# Supplementary Note: Sequential Substitutions in a Minibinder against a DUF4097 Domain-Containing Protein

The target was a DUF4097 domain-containing protein from Bacillales.

Target sequence: MMKKFIFGVLVALFSLAGCSTGEKDVLVNKESVDDVNEIVVNFASTDVDVQVSDTSELEAHLTVYDDGPGVTLDKSSNRLTVDLDSSIARLVKKKPTLELMIPQDFNGKLILDGSSGNISGKDLNQTDIEVKASSGNVKLHFAELNGDVEVSTSSGKATIEFDEETPDLNLDVSTNSGSQSINMSLDESTKDKRKVKGTSGNGGNEMKIKTKSGSIKVN

Starting minibinder, the first baseline: HSEIKKEISQLSDEQKQLLRLYVKFMNGEVSENGMSEEDYELIKKLKPEYENPYQALIDAKNEYKDLSDEAKAELKEIIEELKKEEQ

The predicted pose of the binder on its target:
């Protein structure tokens, strides 16, 4: 009786300590893309993974640590804005990560605007895309190129990959002091140390990639 | 006043030290070759996502630029209180 009582108290203390560890949380926000022409993502220092999904809504899944700041979805009539909440906690806590699931039948513009956060887009196939970063790296993978793409960084690396063997684009790549590696066949190419222009396929889409000192890779 | 002191009490000693290190970096007082082992270990603990701890200082400068004006003002007050604690 008394010995079992003492053992029960010790077990409860261990259970409480285990439950109090600083674990990650996943915050989920969803919003309809009905009548939306433009999705704007302001991700600051948060790492973002964008994927196309068969969901009916945009889904934002934010992984946070130690009760870090969340994400806000704001829909005006034609624009859906995804904002990472501003907090000094980002300076001293582990970086959050954001997973965005965009409905595959969304055919508007996607704007990704950040600073030090890394951005990765996978199986992109239906939107005009604009990406701005500072030191964050940008990696975009296109299942099918169906629109114009503009990427700019300062020191972050930009990597573009295509499933199509001959994507239909006009390429314009430039950097002030970075390096570039363009691993695709281009017609009418102009090349110097800092700039590459050329056409793949019939030049149906415009693709511009610019850095200050970041490297550029197109495969 | 009391809101700022409450926020400071929620910061660990190591988080306070990281804020002080950020201030030194932003003042130009920290170079990559001049980081102490203590500074490296502090960043590795609090920012384990960085393989290069010096990059965490560079990114913190960019993160500061992305803070709202309200958050920037809050940070300035926290830093001033931390200076008083170093007294």
């Amino acid at each position: 009786m008394m010995k079992k009582f003492i053992f029960g108290v010790l077990v409860a203390l261990f259970s409480l300590a285990g439950c109090s560890t600083g674990e990650k949380d996943v915050l989920v926000n969803k919003e309809s893309v009905d009548d939306v022409n433009e999705i704007v993502v302001n991700f600051a220092s948060t790492d973002v993974d964008v994927q196309v999904s068969d969901t009916s809504e945009l889904e934002a899944h934010l992984t946070v640590y130690d009760d870090g700041p969340g994400v806000t979805l704001d829909k005006s009539s034609n624009r859906l804005t995804v904002d990472l909440d501003s907090s000094i906690a980002r300076l001293v806590k582990k970086k959050p990560t954001l997973e965005l699931m965009i409905p595959q039948d969304f055919n508007g513009k996607l704007i990704l605007d950040g600073s030090s956060g890394n951005i990765s887009g996978k199986d992109l196939n239906q939107t005009d895309i604009e990406v701005k970063a500072s030191s964050g790296n940008v990696k975009l993978h296109f299942a099918e190129l169906n629109g114009d793409v503009e990427v700019s960084t300062s020191s972050g690396k930009a990597t573009i990959e295509f499933d199509e063997e001959t994507p239909d684009l006009n390429l314009d790549v430039s950097t002030n002091s970075g390096s570039q590696s363009i691993n695709m066949s281009l017609d009418e190419s102009t090349k110097d140390k800092r700039k590459v222009k050329g056409t793949s396929g019939n030049g149906g889409n415009e693709m511009k990639i610019k850095t200050k000192s970041g490297s550029i890779k197109v495969n | 006043h009391s809101e700022i002191k409450k926020e400071i009490s929620q910061l660990s000693d190591e988080q306070k030290q990281l804020l002080r290190l950020y201030v030194k970096f932003m003042n130009g007082e920290v170079s990559e070759n001049g980081m102490s082992e203590e500074d490296y270990e502090l960043i590795k603990k609090l920012k384990p996502e960085y393989e290069n701890p010096y990059q965490a200082l560079i990114d913190a400068k960019n993160e500061y630029k992305d803070l709202s004006d309200e958050a920037k003002a809050e940070l300035k007050e926290i830093i001033e209180e931390l200076k008083k604690e170093e007294q």

All structures and binding effects described here were predicted by a model that scored computer-generated interfaces; none was measured.

## 1. N62G + E63R

The variant N62G + E63R was much less likely to bind than the baseline, by the model, and the baseline was kept. Both positions lay on the binder's helix 4. In the baseline, Asn62 hydrogen-bonded to target Ser135, while Glu63 hydrogen-bonded to target Ser45, packed against target Ser45, Arg90 and Leu91, and formed a salt bridge with target Arg90. With both substitutions, the model no longer placed the interface with confidence. Arg63 would have set a positive charge near the positively charged target Arg90, a likely contributor, although Gly62 also removed a polar side chain and the two effects were not separated.

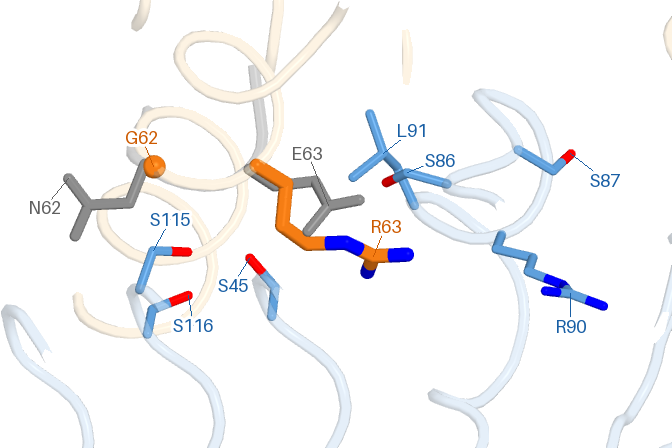
Close-up of E63R and N62G, with the old side chains gray, the new ones orange and the target's residues blue, including Ser45, Arg90, Leu91 and Ser115. These views use one predicted model apiece and draw its polar contacts as dashes; some don't hold up in repeat predictions, and the text doesn't count them.

## 2. K6Y + K47F

K6Y + K47F was predicted to destabilize the complex severely, so the baseline stayed in place. Lys6, on the binder's helix 1, had no steady contact with the target. Lys47, in a loop, had a side chain that hydrogen-bonded to the backbone of target Arg90 and Lys93 and packed against target Val92 and Lys93. The variant yielded no reliable placement. Phe47 could not form side-chain hydrogen bonds of this kind, which may explain much of the loss, but K6Y was not tested apart from it.

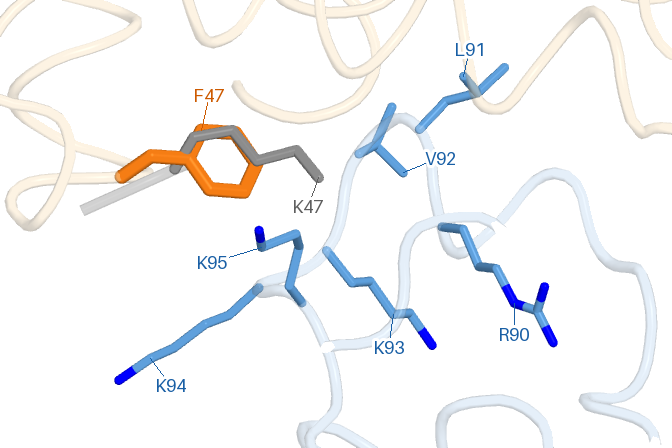
Close-up of K47F, laid onto the earlier design's pose, near target Arg90, Val92 and Lys93.

## 3. E63N + K47F

Predicted affinity fell sharply with E63N + K47F, and the baseline was again retained. The substitutions affected two polar anchors at once: Glu63, with its salt bridge to target Arg90 and its contacts with target Ser45 and Leu91, and Lys47, with its hydrogen bonds to the target backbone. The model could not settle on a dependable interface. Asn63 was still polar but carried no charge to pair with target Arg90, and Phe47 lacked the polar group of lysine. Either loss could have contributed.

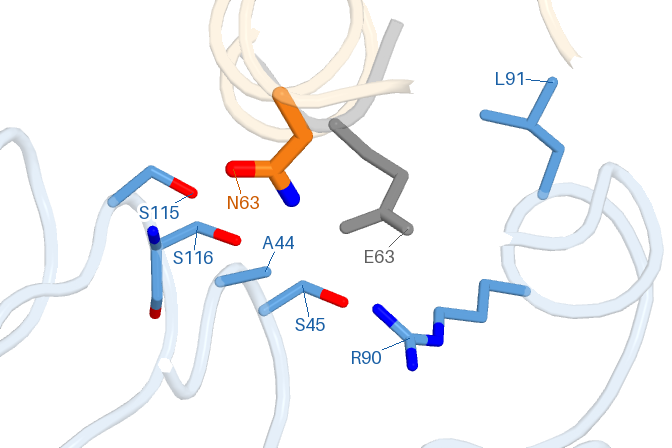
Close-up of E63N, laid onto the earlier design's pose, near target Ser45, Arg90 and Leu91.

## 4. L67Q + L75T

For L67Q + L75T, the model expected essentially no change in binding, and the baseline was not replaced. Leu67, in a loop, made only marginal contact with target Ser86, Ser87, Ile88 and Leu91; Gln67 grazed only Ser86 and Ile88. On helix 5, Leu75 had packed against target Ile88 and Leu91, whereas the smaller Thr75 kept only Ile88. The pose also shifted. Binder Glu7, Leu19 and Tyr22 gained packing on target Ala89, Ile88 and Val92, respectively, while binder Lys47 lost its hydrogen bond to the Arg90 backbone and its packing on Lys93, and Glu49 lost its packing on Lys94. These gains and losses may have offset one another.

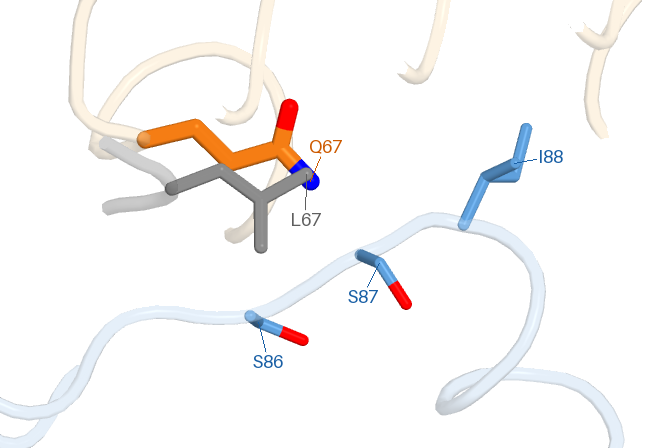
Close-up of L67Q, with the old binder laid onto the new pose, near target Ser86, Ser87 and Ile88.

## 5. Q15V + D66Y

The variant Q15V + D66Y was predicted to bind better than the baseline and became the new one. On helix 2, residue 15 packed against target Val92 both before and after the substitution; valine offered a nonpolar surface better matched to that neighbor, a plausible source of benefit. On helix 4, Asp66 had packed against target Ala44 and hydrogen-bonded to target Ser115; Tyr66 kept only the packing. The pose shifted, bringing binder Glu7 against target Leu13 and Phe14 and binder Leu11 against target Leu16. Lys47 lost its hydrogen bond to the Arg90 backbone and its packing on Val92, and Glu63 lost its packing on Leu91. The separate contributions of the two substitutions remained unknown.

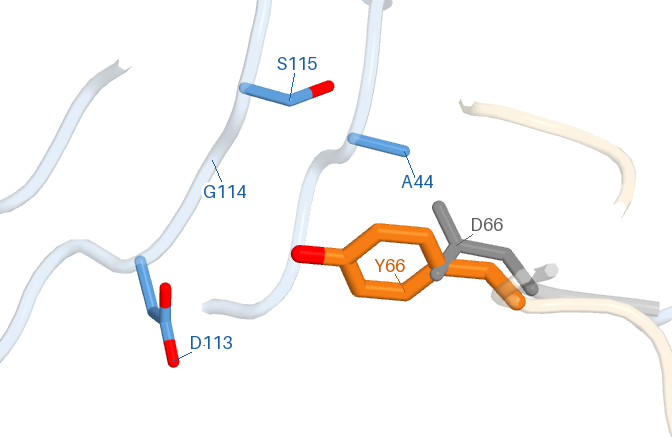
Close-up of D66Y, with the old binder laid onto the new pose, near target Ala44, Asp113, Gly114 and Ser115.

## 6. E7V + K47F

E7V + K47F was expected to hurt binding badly, and the baseline carried on unchanged. Glu7, on helix 1, had packed against target Leu13 and Phe14, while the Lys47 side chain still hydrogen-bonded to the Lys93 backbone. Neither contact could be assigned in the variant, whose predicted placement was unreliable. Losing the hydrogen-bonding side chain at position 47 was again a reasonable suspect. Val7 was nonpolar, like its target neighbors, but its own effect could not be read from this pair.

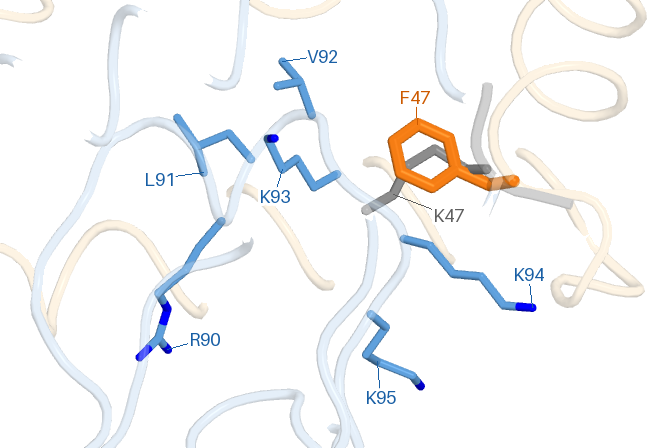
Close-up of K47F, laid onto the earlier design's pose, near target Arg90, Val92 and Lys93.

## 7. N62E + L75Q

By the model, N62E + L75Q was far less likely to bind, leaving the baseline as it was. Asn62 had packed against target Ser115, and Leu75 against target Leu91. After the substitutions, no trustworthy interface was obtained. Gln75 put a fully polar side chain beside hydrophobic target Leu91, a probable mismatch. Glu62 added a negative charge on helix 4, and its share of the loss was not isolated.

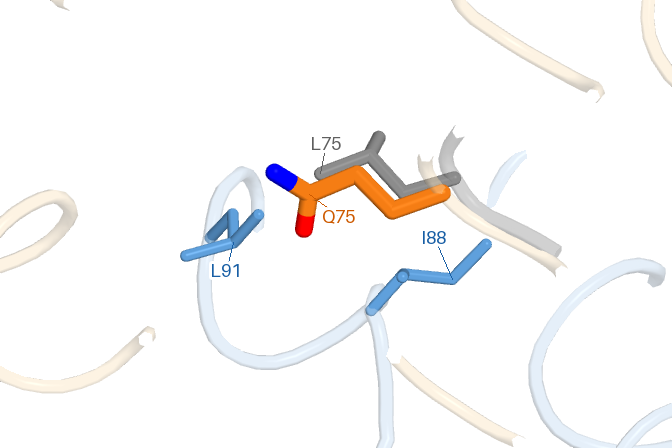
Close-up of L75Q, laid onto the earlier design's pose, near target Ile88 and Leu91.

## 8. E7D + E49N

Predicted affinity decreased with E7D + E49N, though less drastically than in a collapse of the interface, and the baseline was kept. The shorter Asp7 packed against target Leu10 instead of Leu13 and Phe14. In its loop, Glu49 had packed against target Lys94 and Lys95 and hydrogen-bonded to the Lys95 backbone; Asn49 kept the hydrogen bond but packed only on Lys94. Elsewhere, binder Lys47 gained a hydrogen bond to the Arg90 backbone, and binder Leu11 moved from target Leu16 to Leu13. Removing a negative charge beside two target lysines probably cost some attraction, but E7D may also have contributed.

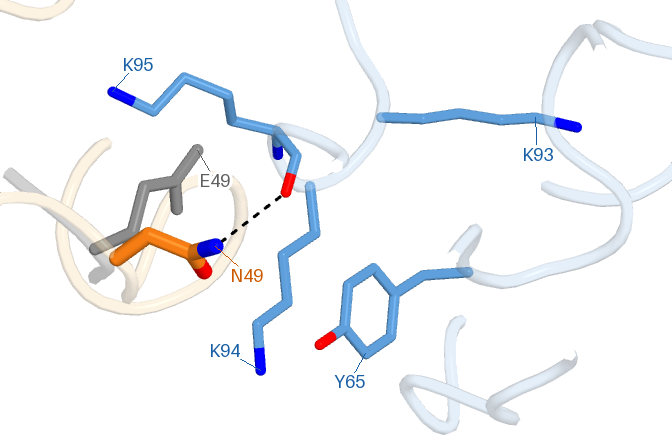
Close-up of E49N near target Tyr65, Lys93, Lys94 and Lys95.

## 9. E70M + L75Y

E70M + L75Y was predicted to stabilize the complex relative to the baseline, and both substitutions were carried forward. Both sat on helix 5. Glu70 had packed against target Phe5, whereas Met70 only grazed Ile6. Leu75 had packed against target Leu91; Tyr75 reached both Ile88 and Leu91. Binder Leu67 also gained packing on target Ser86. The larger aromatic side chain covered more hydrophobic surface, which may have helped, but the pair did not show which substitution mattered.

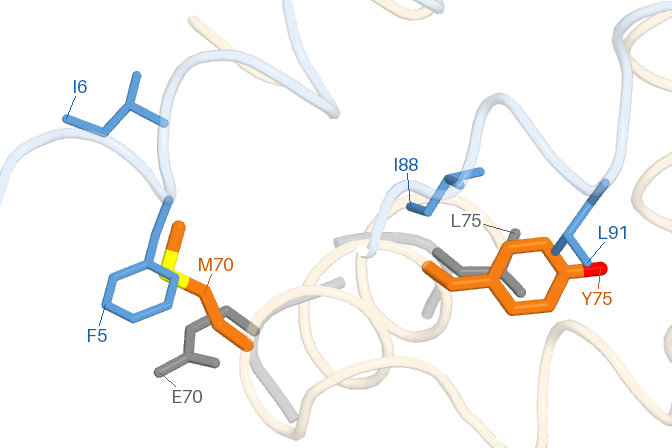
Close-up of L75Y and E70M near target Phe5, Ile6, Ile88 and Leu91.

## 10. L11V + K47Y

The pair L11V + K47Y was predicted to bind far worse, and the baseline remained. Leu11, in a loop, had made only slight contact with target Ala17. Lys47 had held its side-chain hydrogen bond to the Lys93 backbone. The variant lost any confident placement. Tyrosine could still hydrogen-bond in principle, but it was bulkier, aromatic and uncharged, and it may not have reproduced the lysine contact. L11V was changed at the same time, so the cause was not settled here.

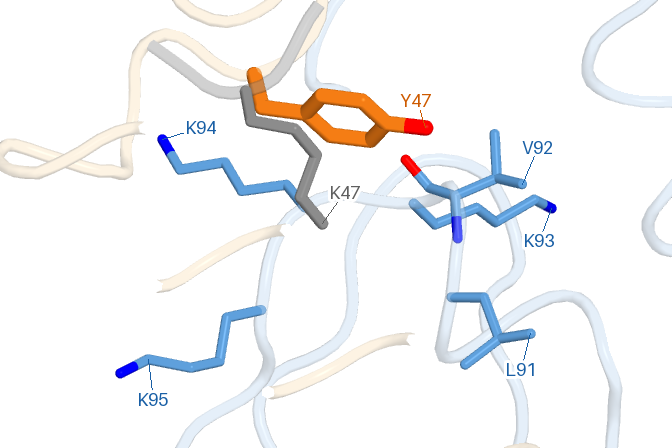
Close-up of K47Y, laid onto the earlier design's pose, near target Val92, Lys93 and Lys94.

## 11. E7Q + K47F

E7Q + K47F was expected to be strongly detrimental, and the baseline did not change. Glu7 had packed against target Leu13, and Lys47 had hydrogen-bonded to the Lys93 backbone. Once more, the model gave no dependable interface. Gln7 was close in size to glutamate and differed mainly in charge, so the loss of lysine's polar group at position 47 seemed the likelier cause, though this remained an inference.

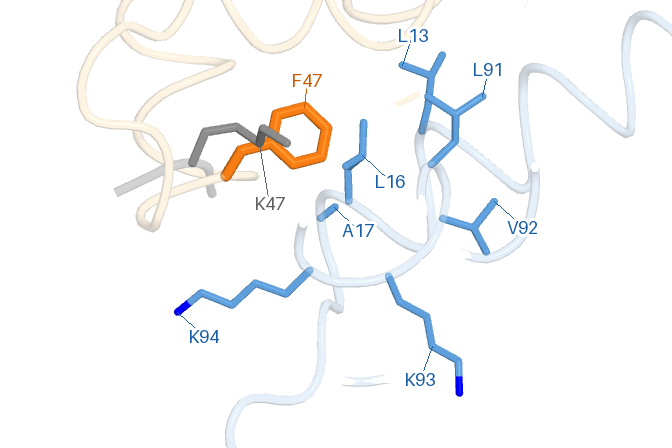
Close-up of K47F near target Leu91, Val92, Lys93 and Lys94.

## 12. I58N + M70E

With I58N + M70E, predicted binding was practically unchanged, and the baseline was retained. On helix 4, both Ile58 and Asn58 lay at the edge of the interface, near target Ser116 and Ser135. On helix 5, Met70 had brushed target Ile6, and Glu70, the residue found in the starting design, brushed Phe5. Such peripheral contacts could explain the small combined effect, although opposing effects could not be excluded.

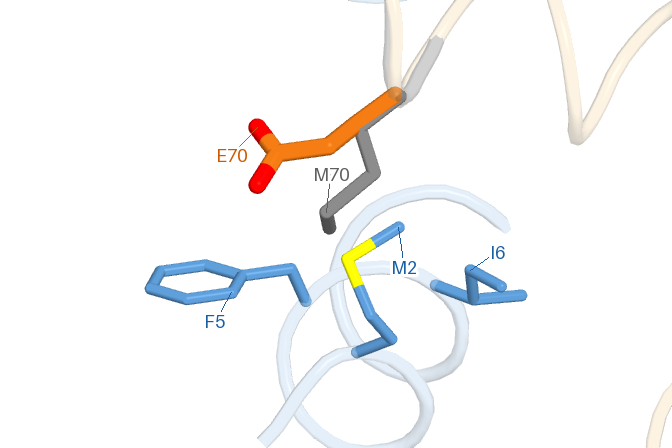
Close-up of M70E near target Met2, Phe5 and Ile6.

## 13. L11V + Y75L

The model favored L11V + Y75L over the baseline, and the variant took its place. Val11 packed against target Leu16, where Leu11 had only skimmed Ala17. Leu75 packed against target Ile88 but no longer against Leu91. Along the start of the binder, His1, Glu3 and Ile4 gained packing on target Ile6, Leu10 and Val9, respectively. This wider contact with the target's hydrophobic helix may have outweighed the loss at Leu91. The two substitutions were not separated.

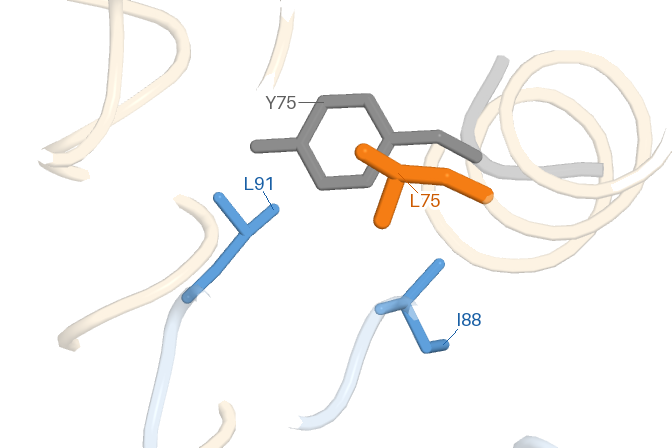
Close-up of Y75L near target Ile88 and Leu91.

## 14. E3Y + I78W

E3Y + I78W was predicted to bind worse than the baseline, which was kept. Glu3 had packed against target Leu10; Tyr3 had no steady contact. On helix 5, Ile78 had packed against target Leu13, while Trp78 packed against Leu16 and Ile88. Binder Glu74 and Leu75 gained packing on target Ile88 and Leu91, but His1, Ile4 and Glu7 lost theirs on Ile6, Val9 and Leu10. The much larger tryptophan may have disturbed the fit of helix 1, although E3Y could have done so too.

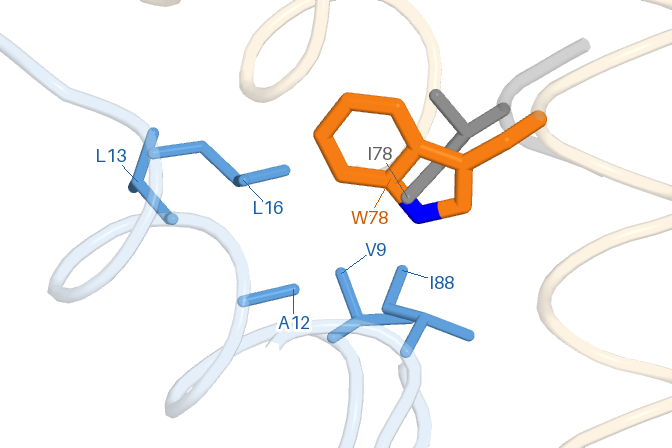
Close-up of I78W near target Val9, Leu13, Leu16 and Ile88.

## 15. L46I + K47E

L46I + K47E was predicted to be severely destabilizing, and the baseline stood. Leu46, on helix 3, had made minor contact with target Val92, and its replacement was similar in size and polarity. Lys47 had again hydrogen-bonded to the Lys93 backbone. No confident interface survived. Glu47 was polar and opposite in charge to the nearby target lysines, yet this did not rescue the pose, suggesting that lysine's particular contact was hard to replace.

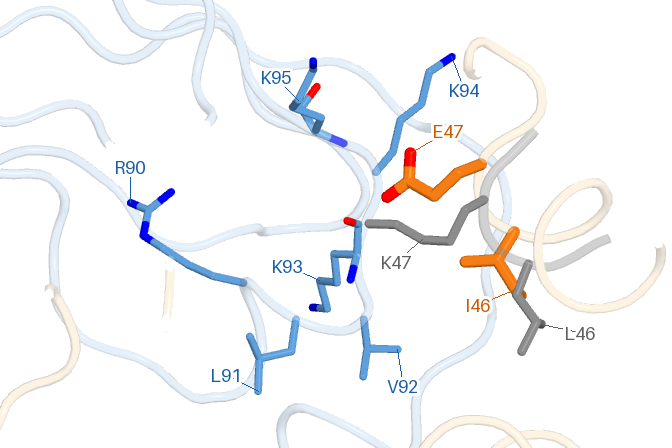
Close-up of K47E and L46I, laid onto the earlier design's pose, near target Val92, Lys93 and Lys94.

## Final design and lessons

The best design carried L11V, Q15V, D66Y and E70M, with leucine at position 75 as at the start. It was predicted to bind far better than the starting design, with a confident interface.

Final sequence: HSEIKKEISQVSDEVKQLLRLYVKFMNGEVSENGMSEEDYELIKKLKPEYENPYQALIDAKNEYKYLSDMAKAELKEIIEELKKEEQ

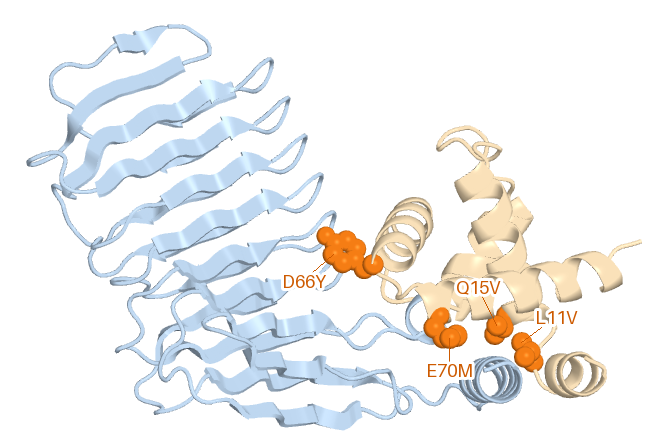
The whole final complex, with the target pale blue, the binder pale orange and the side chains that differ from the start shown as orange spheres.

The predictions favored keeping lysine at binder position 47, where its side chain hydrogen-bonded to the target backbone. Phenylalanine, tyrosine and glutamate all accompanied severe predicted losses. Each came with a second substitution, but L11V, present in one of those failures, also appeared in an improved variant, which strengthened the case against K47Y.

Near target Lys94 and Lys95, the predictions favored a negatively charged side chain at position 49, with the caveat that E49N was tested only alongside E7D. At position 63, glutamate contacted target Ser45 throughout; arginine and asparagine appeared only in poorly predicted pairs.

Against the target's hydrophobic helix and the Ile88 to Val92 stretch, compact nonpolar side chains were favored: valine at positions 11 and 15, leucine at 75 and isoleucine at 78. Position 75 tolerated threonine and tyrosine in some pairs, whereas glutamine accompanied a severe loss. Tyrosine at 66 was compatible with improvement, while position 70 appeared permissive. The predictions advised against disturbing Lys47, placing a positive charge near target Arg90, or forcing tryptophan into position 78, the last two with the doubt that paired changes leave.